Side-chain substitutions in a minibinder for ribosomal protein bL21

The target was bL21, a protein of the bacterial large ribosomal subunit, possibly represented here by a single domain. The site lay mostly on its β-strands, with a few loop residues alongside.

Target sequence: MYIVFEKDGFQYVADKGDVLKLQKIDVPEGEKIIIDKVLLLKDNDNVEIGKPYIEGVKLEAEVVEHGHDPTIIVYKYKRRKNYRRKKGHRQLYTRVKITNVLREE

Starting binder, 77 residues: DPGMQEFLELFRSAFEEARRKDPNSRRASFNFDGEEWVAEIDEDGNPMFDEKSSLVSLILKYPDGMEELRRMAKELQ

Computed backbone of the complex, before any changes:
Amino acid sequence: MYIVFEKDGFQYVADKGDVLKLQKIDVPEGEKIIIDKVLLLKDNDNVEIGKPYIEGVKLEAEVVEHGHDPTIIVYKYKRRKNYRRKKGHRQLYTRVKITNVLREE
Amino acid sequence: DPGMQEFLELFRSAFEEARRKDPNSRRASFNFDGEEWVAEIDEDGNPMFDEKSSLVSLILKYPDGMEELRRMAKELQ
Repeated sequence: MYIVFEKDGFQYVADKGDVLKLQKIDVPEGEKIIIDKVLLLKDNDNVEIGKPYIEGVKLEAEVVEHGHDPTIIVYKYKRRKNYRRKKGHRQLYTRVKITNVLREE
Repeated sequence: DPGMQEFLELFRSAFEEARRKDPNSRRASFNFDGEEWVAEIDEDGNPMFDEKSSLVSLILKYPDGMEELRRMAKELQ
């Protein structure tokens, strides 16, 4: 089984149980989020396709951790300005685990 | 499937080229079927595509190709 979903301008391909890095979501670790823009579900030979989103289908995911990516400082183009960056200027992320596919009738 | 193999070869080659310029690159672009694709691979080996990429159309055309793509993304992570 795999799922295609959209969040914050990106399309993701994942299985249930996968851990993915998303842009930061302000939800505490261990709590759950809902992903409501599901483009495609494939379960063995069954394929459901949205136009563009599948109605009545959402994903439940559990927040695993929050963090930030390291930032590479590019000194070459900042010749007059101090190359130092603000703390927290790095891209913030939230790792989530896809736990359930939710269906509304 | 020859079309999906072409996609996968372009995907791999784009990351290899991007990494010749920046070994830590997690983003690459390539042209397939008249369209520019922009892809990323996260640290866990999950592929992602910008929202304008025709990903669903690719999946419908090559329904068995996504397992190969996910395996390749794990290799390239």

All structures and binding outcomes here were computed, and none came from an experiment. Each mutant was made from, and compared with, the best design so far, called the parent.

The first mutant combined N46V and M48R in the binder's third strand, and was predicted to improve binding. V46 still rested on target L20 but gave up asparagine's hydrogen bond to the backbone of target V19. R48 kept methionine's packing against target F10 and Y12 and added a hydrogen bond to Y12. Arginine's long stem and polar tip plausibly suited these rings, though either substitution could have contributed. This mutant became the parent.

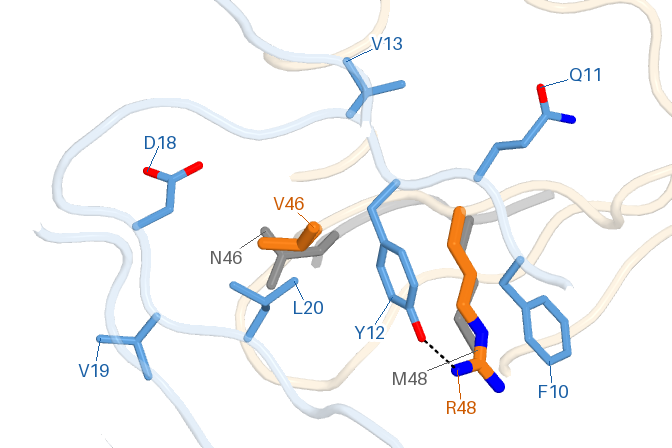
M48R and N46V near target F10, Y12, V19 and L20, with old side chains gray, new ones orange and target residues blue. Each close-up shows one of several predicted models, with close polar atoms joined by dashes; the text goes by what most predictions agree on, which may be fewer bonds.

For S53N in a loop and M66Y in the third helix, the computed outcome was a gain. N53, like serine, hydrogen-bonded to target Q11 through its backbone. Methionine had lain against target Y2, whereas Y66 also reached target V13, so the broad ring may have covered the hydrophobic surface better. Both substitutions were carried forward into the new parent.

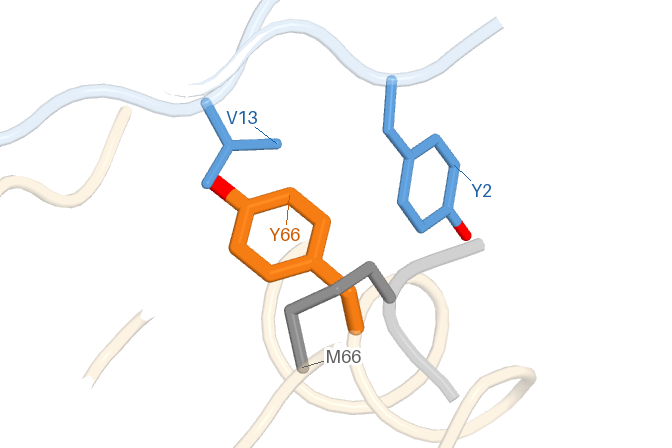
M66Y with target Y2 and V13.

R48M with L55F, the latter in the second helix, was expected to lower affinity sharply. Methionine stayed on the target's rings but lost the hydrogen bond to Y12, along with the positive charge. F55 kept target V13 and traded Q11 for V4, and may have been too bulky there.

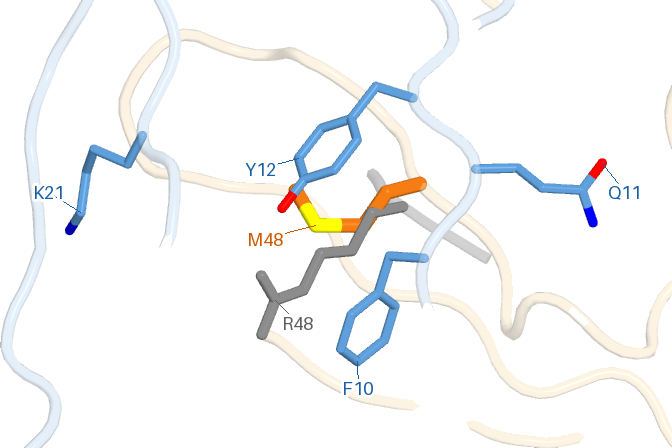
R48M with target F10, Y12 and K21.

The mutant carrying E40D, in the second strand, and R48K looked like a wash in the predictions. The shorter D40 left target F10 and only grazed target I72. K48 lay on target F10 and Y12 without a hydrogen bond, suggesting that a long cationic side chain could serve without one. The parent was kept.

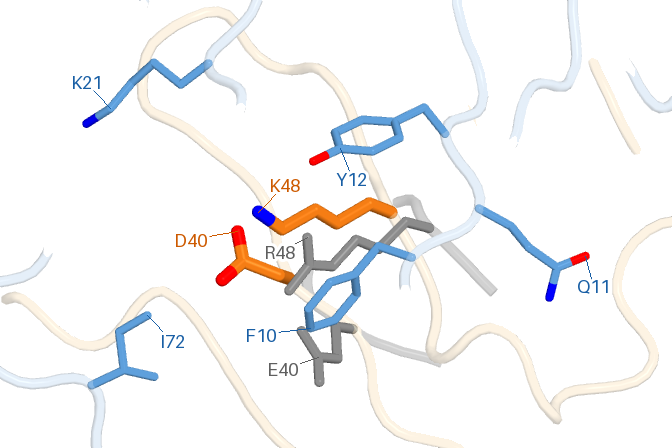
R48K and E40D with target F10, Y12 and I72.

With P63V in a loop and E67A in the third helix, the modelled interaction was undisturbed. P63 had brushed target Y2 and K42, and E67 had brushed Y2. Neither replacement made a lasting contact, so both positions seemed peripheral.

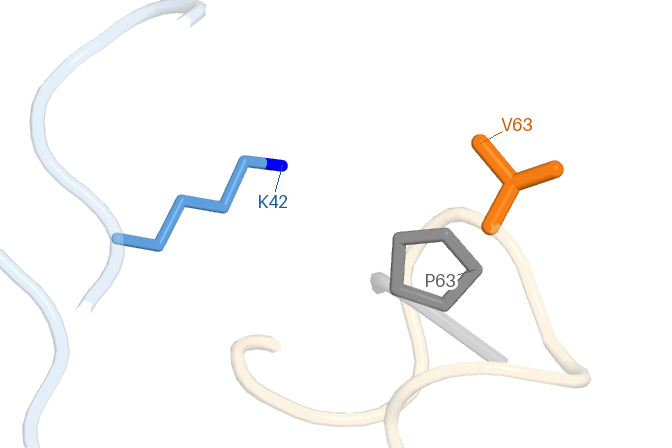
P63V with target K42.

L55V with E67Q did essentially nothing to predicted binding. V55 kept target Q11 but no longer reached V13, and Q67 made no persistent contact. Meanwhile, binder Y66 gained a hydrogen bond to the backbone of target D15. A smaller aliphatic residue appeared tolerable at 55.

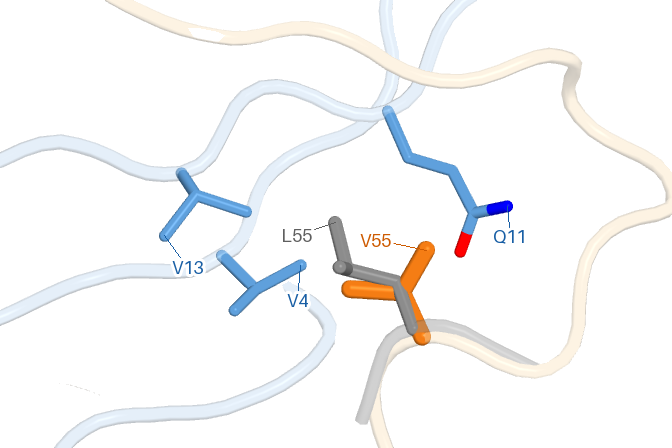
L55V with target V4, Q11 and V13.

The computed result for E40D with R48E was a large loss. D40 again left target F10, while E48 still packed against target F10 and Y12 but made no hydrogen bond. Because E40D had been tolerated alongside K48, the comparison pointed to position 48. The reversed charge was the likely cause, since acids sit poorly against electron-rich aromatic faces.

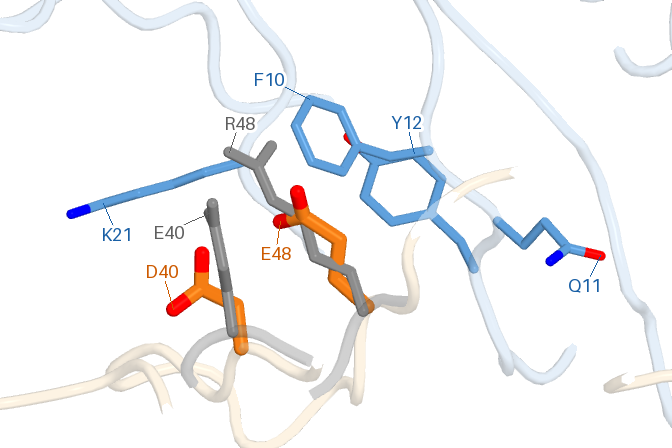
R48E and E40D with target F10, Y12 and K21.

N24E, in a loop, together with Y66F was expected to leave affinity intact. E24 lost asparagine's contact with target I72, and F66 held target Y2 but not V13. Neither the tyrosine hydroxyl nor its reach to V13 seemed essential.

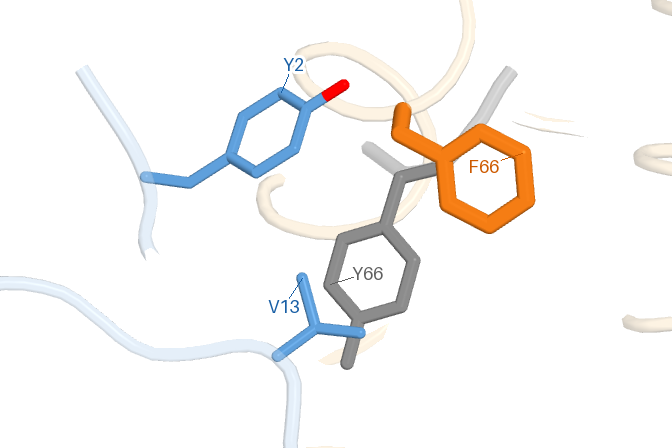
Y66F with target Y2 and V13.

The E43W and L55S mutant looked like a big step backward, with no reliable binding mode predicted. In the parent, loop residue E43 formed salt bridges with target K21 and R95, and L55 lay against target Q11 and V13. Tryptophan could not supply the charge, and serine offered little nonpolar surface, so either could have been responsible.

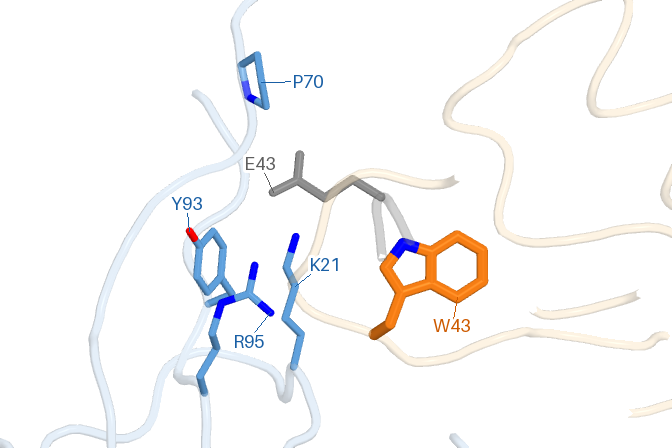
E43W laid onto the parent's pose, with target K21, P70, Y93 and R95.

After E51R in a loop and L60A in the second helix, the predicted interaction was about as strong as before. R51 replaced an unfavorable like-charge approach to target E6 with a salt bridge and kept the backbone pairing with target G9. A60 lost leucine's packing on target L40 and scarcely reached I49. A gain and a loss may have cancelled, or both may have mattered little.

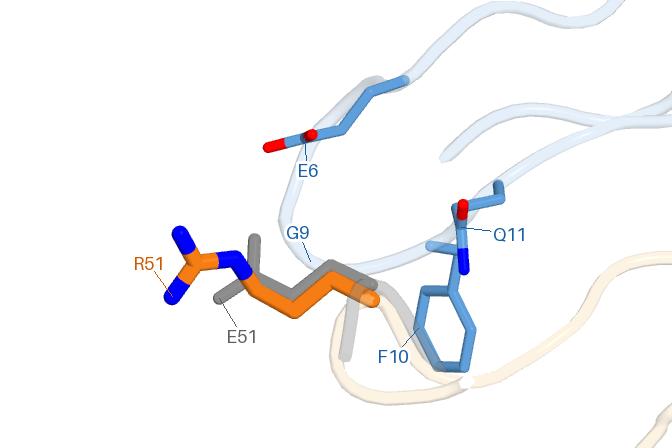
E51R with target E6, G9 and Q11.

E43L with D50R, the latter in the third strand, reduced predicted binding. L43 gave up the salt bridges to target K21 and R95, retaining only a glancing contact with K21. R50 preserved aspartate's backbone hydrogen bond to target Q11. The lost ion pairs were the more visible explanation, although the substitutions were not tested separately.

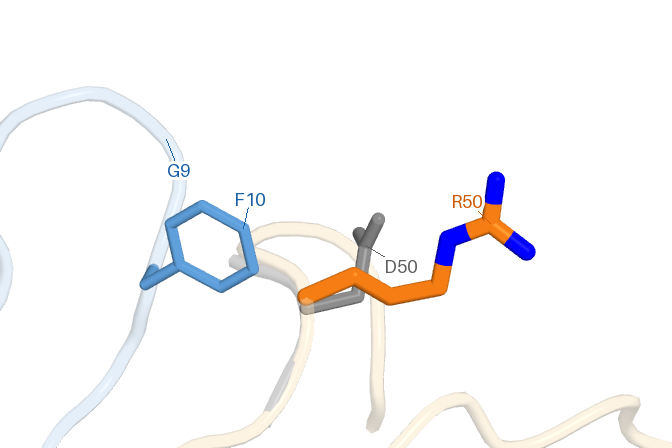
D50R with target G9 and F10.

For E40H with the loop substitution D44E, the modelled outcome was a wash. H40 packed on target F10 as glutamate had. E44 kept the salt bridge to target R95 and also touched target V19. Binder E43 lost its own bridge to R95, and binder R48 its hydrogen bond to target Y12, without an evident net cost.

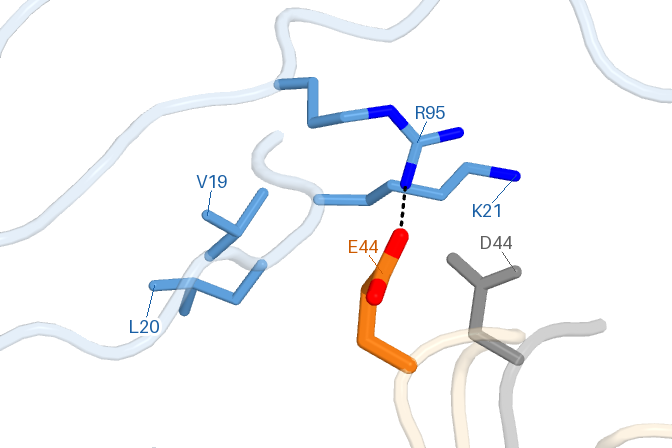
D44E with target V19, K21 and R95.

F49E, in the third strand, together with L55K was expected to weaken binding severely, and the complex could not be modelled with confidence. F49 had paired backbone to backbone with target Q11, and L55 had covered target Q11 and V13. Putting charges in place of these hydrophobic side chains may have disrupted the interface or the binder's own packing.

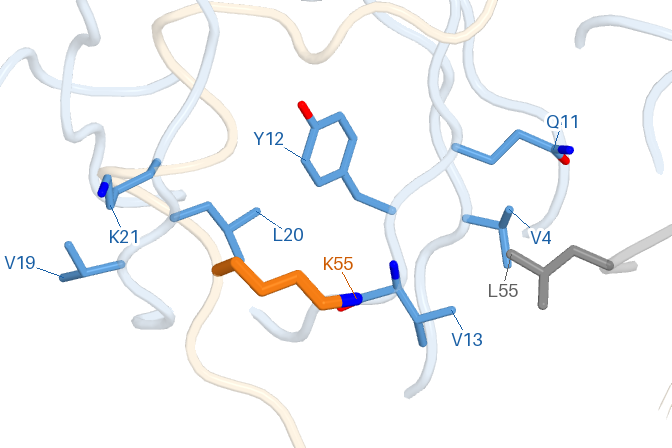
L55K laid onto the parent's pose, with target V4, Q11 and V13.

The R48F and F49H mutant looked far poorer than the parent in the predictions and had no dependable pose. Phenylalanine removed the charge and hydrogen-bond donor that R48 had presented to target Y12. Histidine could in principle have kept the backbone pairing with target Q11, but might have supported the strand less well.

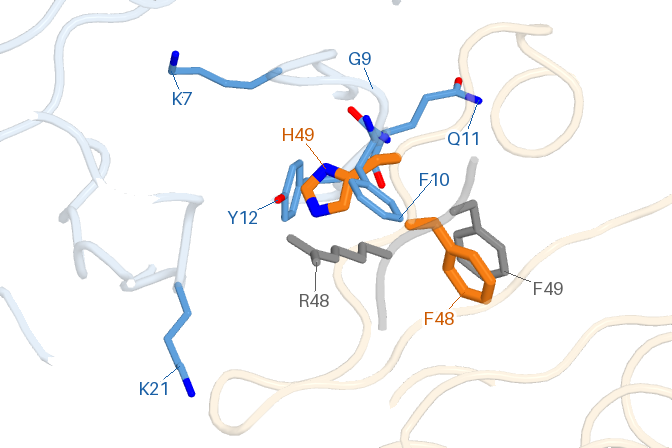
R48F and F49H laid onto the parent's pose, with target F10, Q11 and Y12.

With E51R and Y66W, the computed interaction was undermined. R51 again formed a salt bridge with target E6, and W66 packed on target Y2 and V13 just as tyrosine had. These contacts did not explain the loss. Tryptophan may have fitted less well, but E51R had never been tested alone.

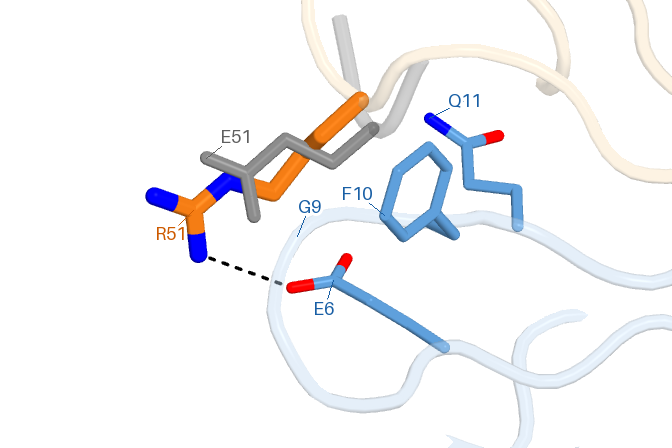
E51R with target E6, G9 and Q11.

R48Q with E51N greatly reduced predicted binding. Q48 retained both the packing on target F10 and Y12 and the hydrogen bond to Y12. N51 hydrogen-bonded to target E6 but lost the backbone bond to target Q11, and binder E40 slipped off target F10. Set beside the tolerated lysine, this hinted that charge mattered more at 48 than the hydrogen bond, although N51 could have shared the blame.

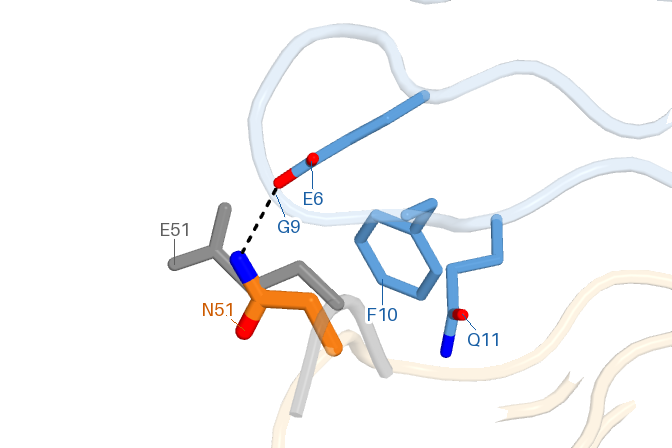
E51N with target E6, G9 and Q11.

The predicted outcome for D42E in the second strand and R70A in the third helix was a loss. E42 added a salt bridge to the existing packing on target K21, but came near the like-charged target D69. A70 lost arginine's light contact with target V13 and D18. Elsewhere, binder D44 lost its bridge to target R95 and binder L60 left target L40, which may have outweighed the new ion pair.

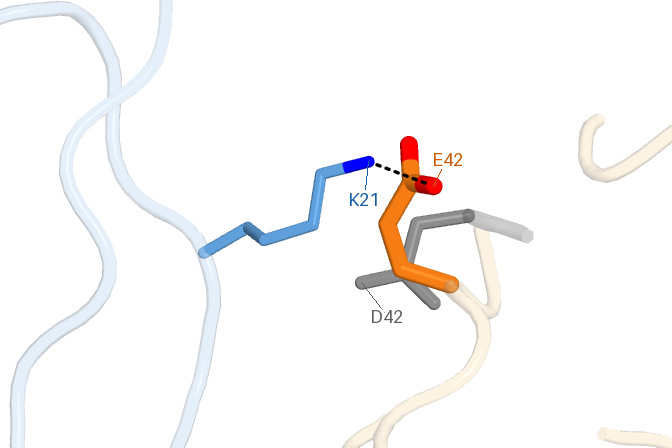
D42E with target K21.

E67I with R70L was expected to lower affinity greatly, and no trustworthy pose emerged. The original residues had only skimmed target Y2, V13 and D18, so lost contacts hardly accounted for this. Two new hydrophobic side chains may have changed how the third helix settled.

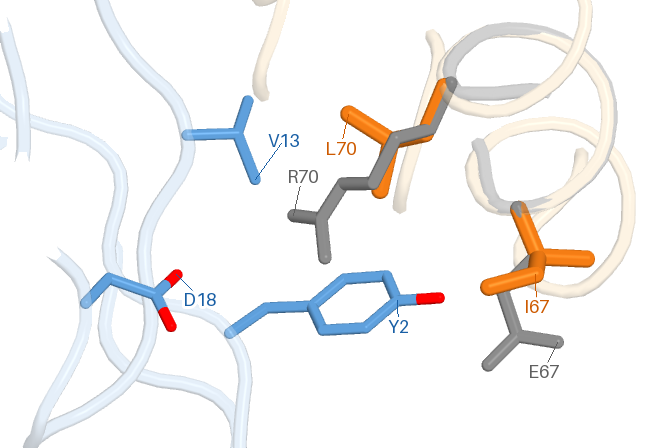
R70L and E67I laid onto the parent's pose, with target Y2, V13 and D18.

The R48M and E51R mutant looked like a step backward in the modelling. M48 touched target Y12 without a hydrogen bond and no longer packed on F10. R51 kept its backbone pairing with target G9 but formed no salt bridge to E6. The result again fitted a preference for a cation at 48.

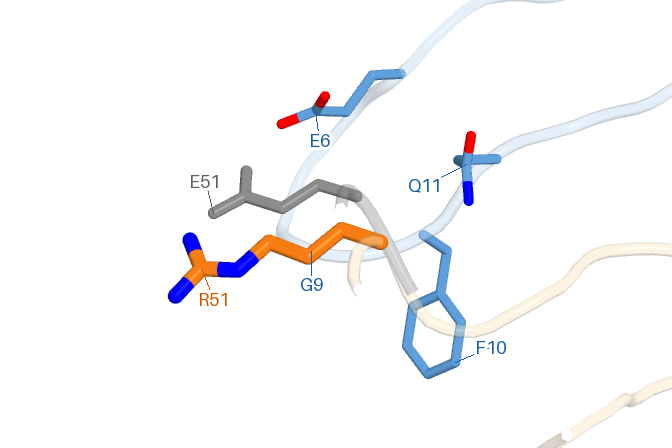
E51R with target E6, G9 and F10.

The best design overall was therefore the second mutant, carrying N46V, M48R, S53N and M66Y. Its interface was modelled confidently, and it was predicted to bind far better than the starting design.

Final binder: DPGMQEFLELFRSAFEEARRKDPNSRRASFNFDGEEWVAEIDEDGVPRFDEKNSLVSLILKYPDGYEELRRMAKELQ

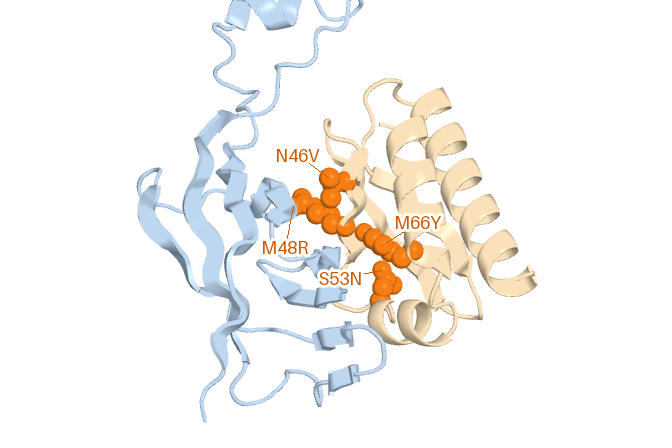
The whole final complex, with the target pale blue, the binder pale orange and side chains that differ from the start as orange spheres.

Taken together, the predictions favored a binder whose residues 49 to 53 used backbone hydrogen bonds to hold target G9 and Q11, with a long cation, arginine or lysine, at 48 across target F10 and Y12. They favored acids at binder 43 and 44, facing target K21 and R95. On the hydrophobic patch around target Y2, V4, V13, L39, L40 and I49, they favored leucine or valine at binder 55 and tyrosine or phenylalanine at 66. Binder V56, I59 and L60 completed that packing, though the first two were never varied and alanine was tolerated at 60 alongside E51R.

The clearest thing to avoid was an acid at binder 48. Less certainly, because the substitutions came in pairs, the predictions disfavored a neutral residue at 48, a bulky aromatic or polar one at 55, tryptophan at 66, and replacing E43, F49 or R70. No mutant that added a salt bridge to target E6 or K21 improved predicted binding.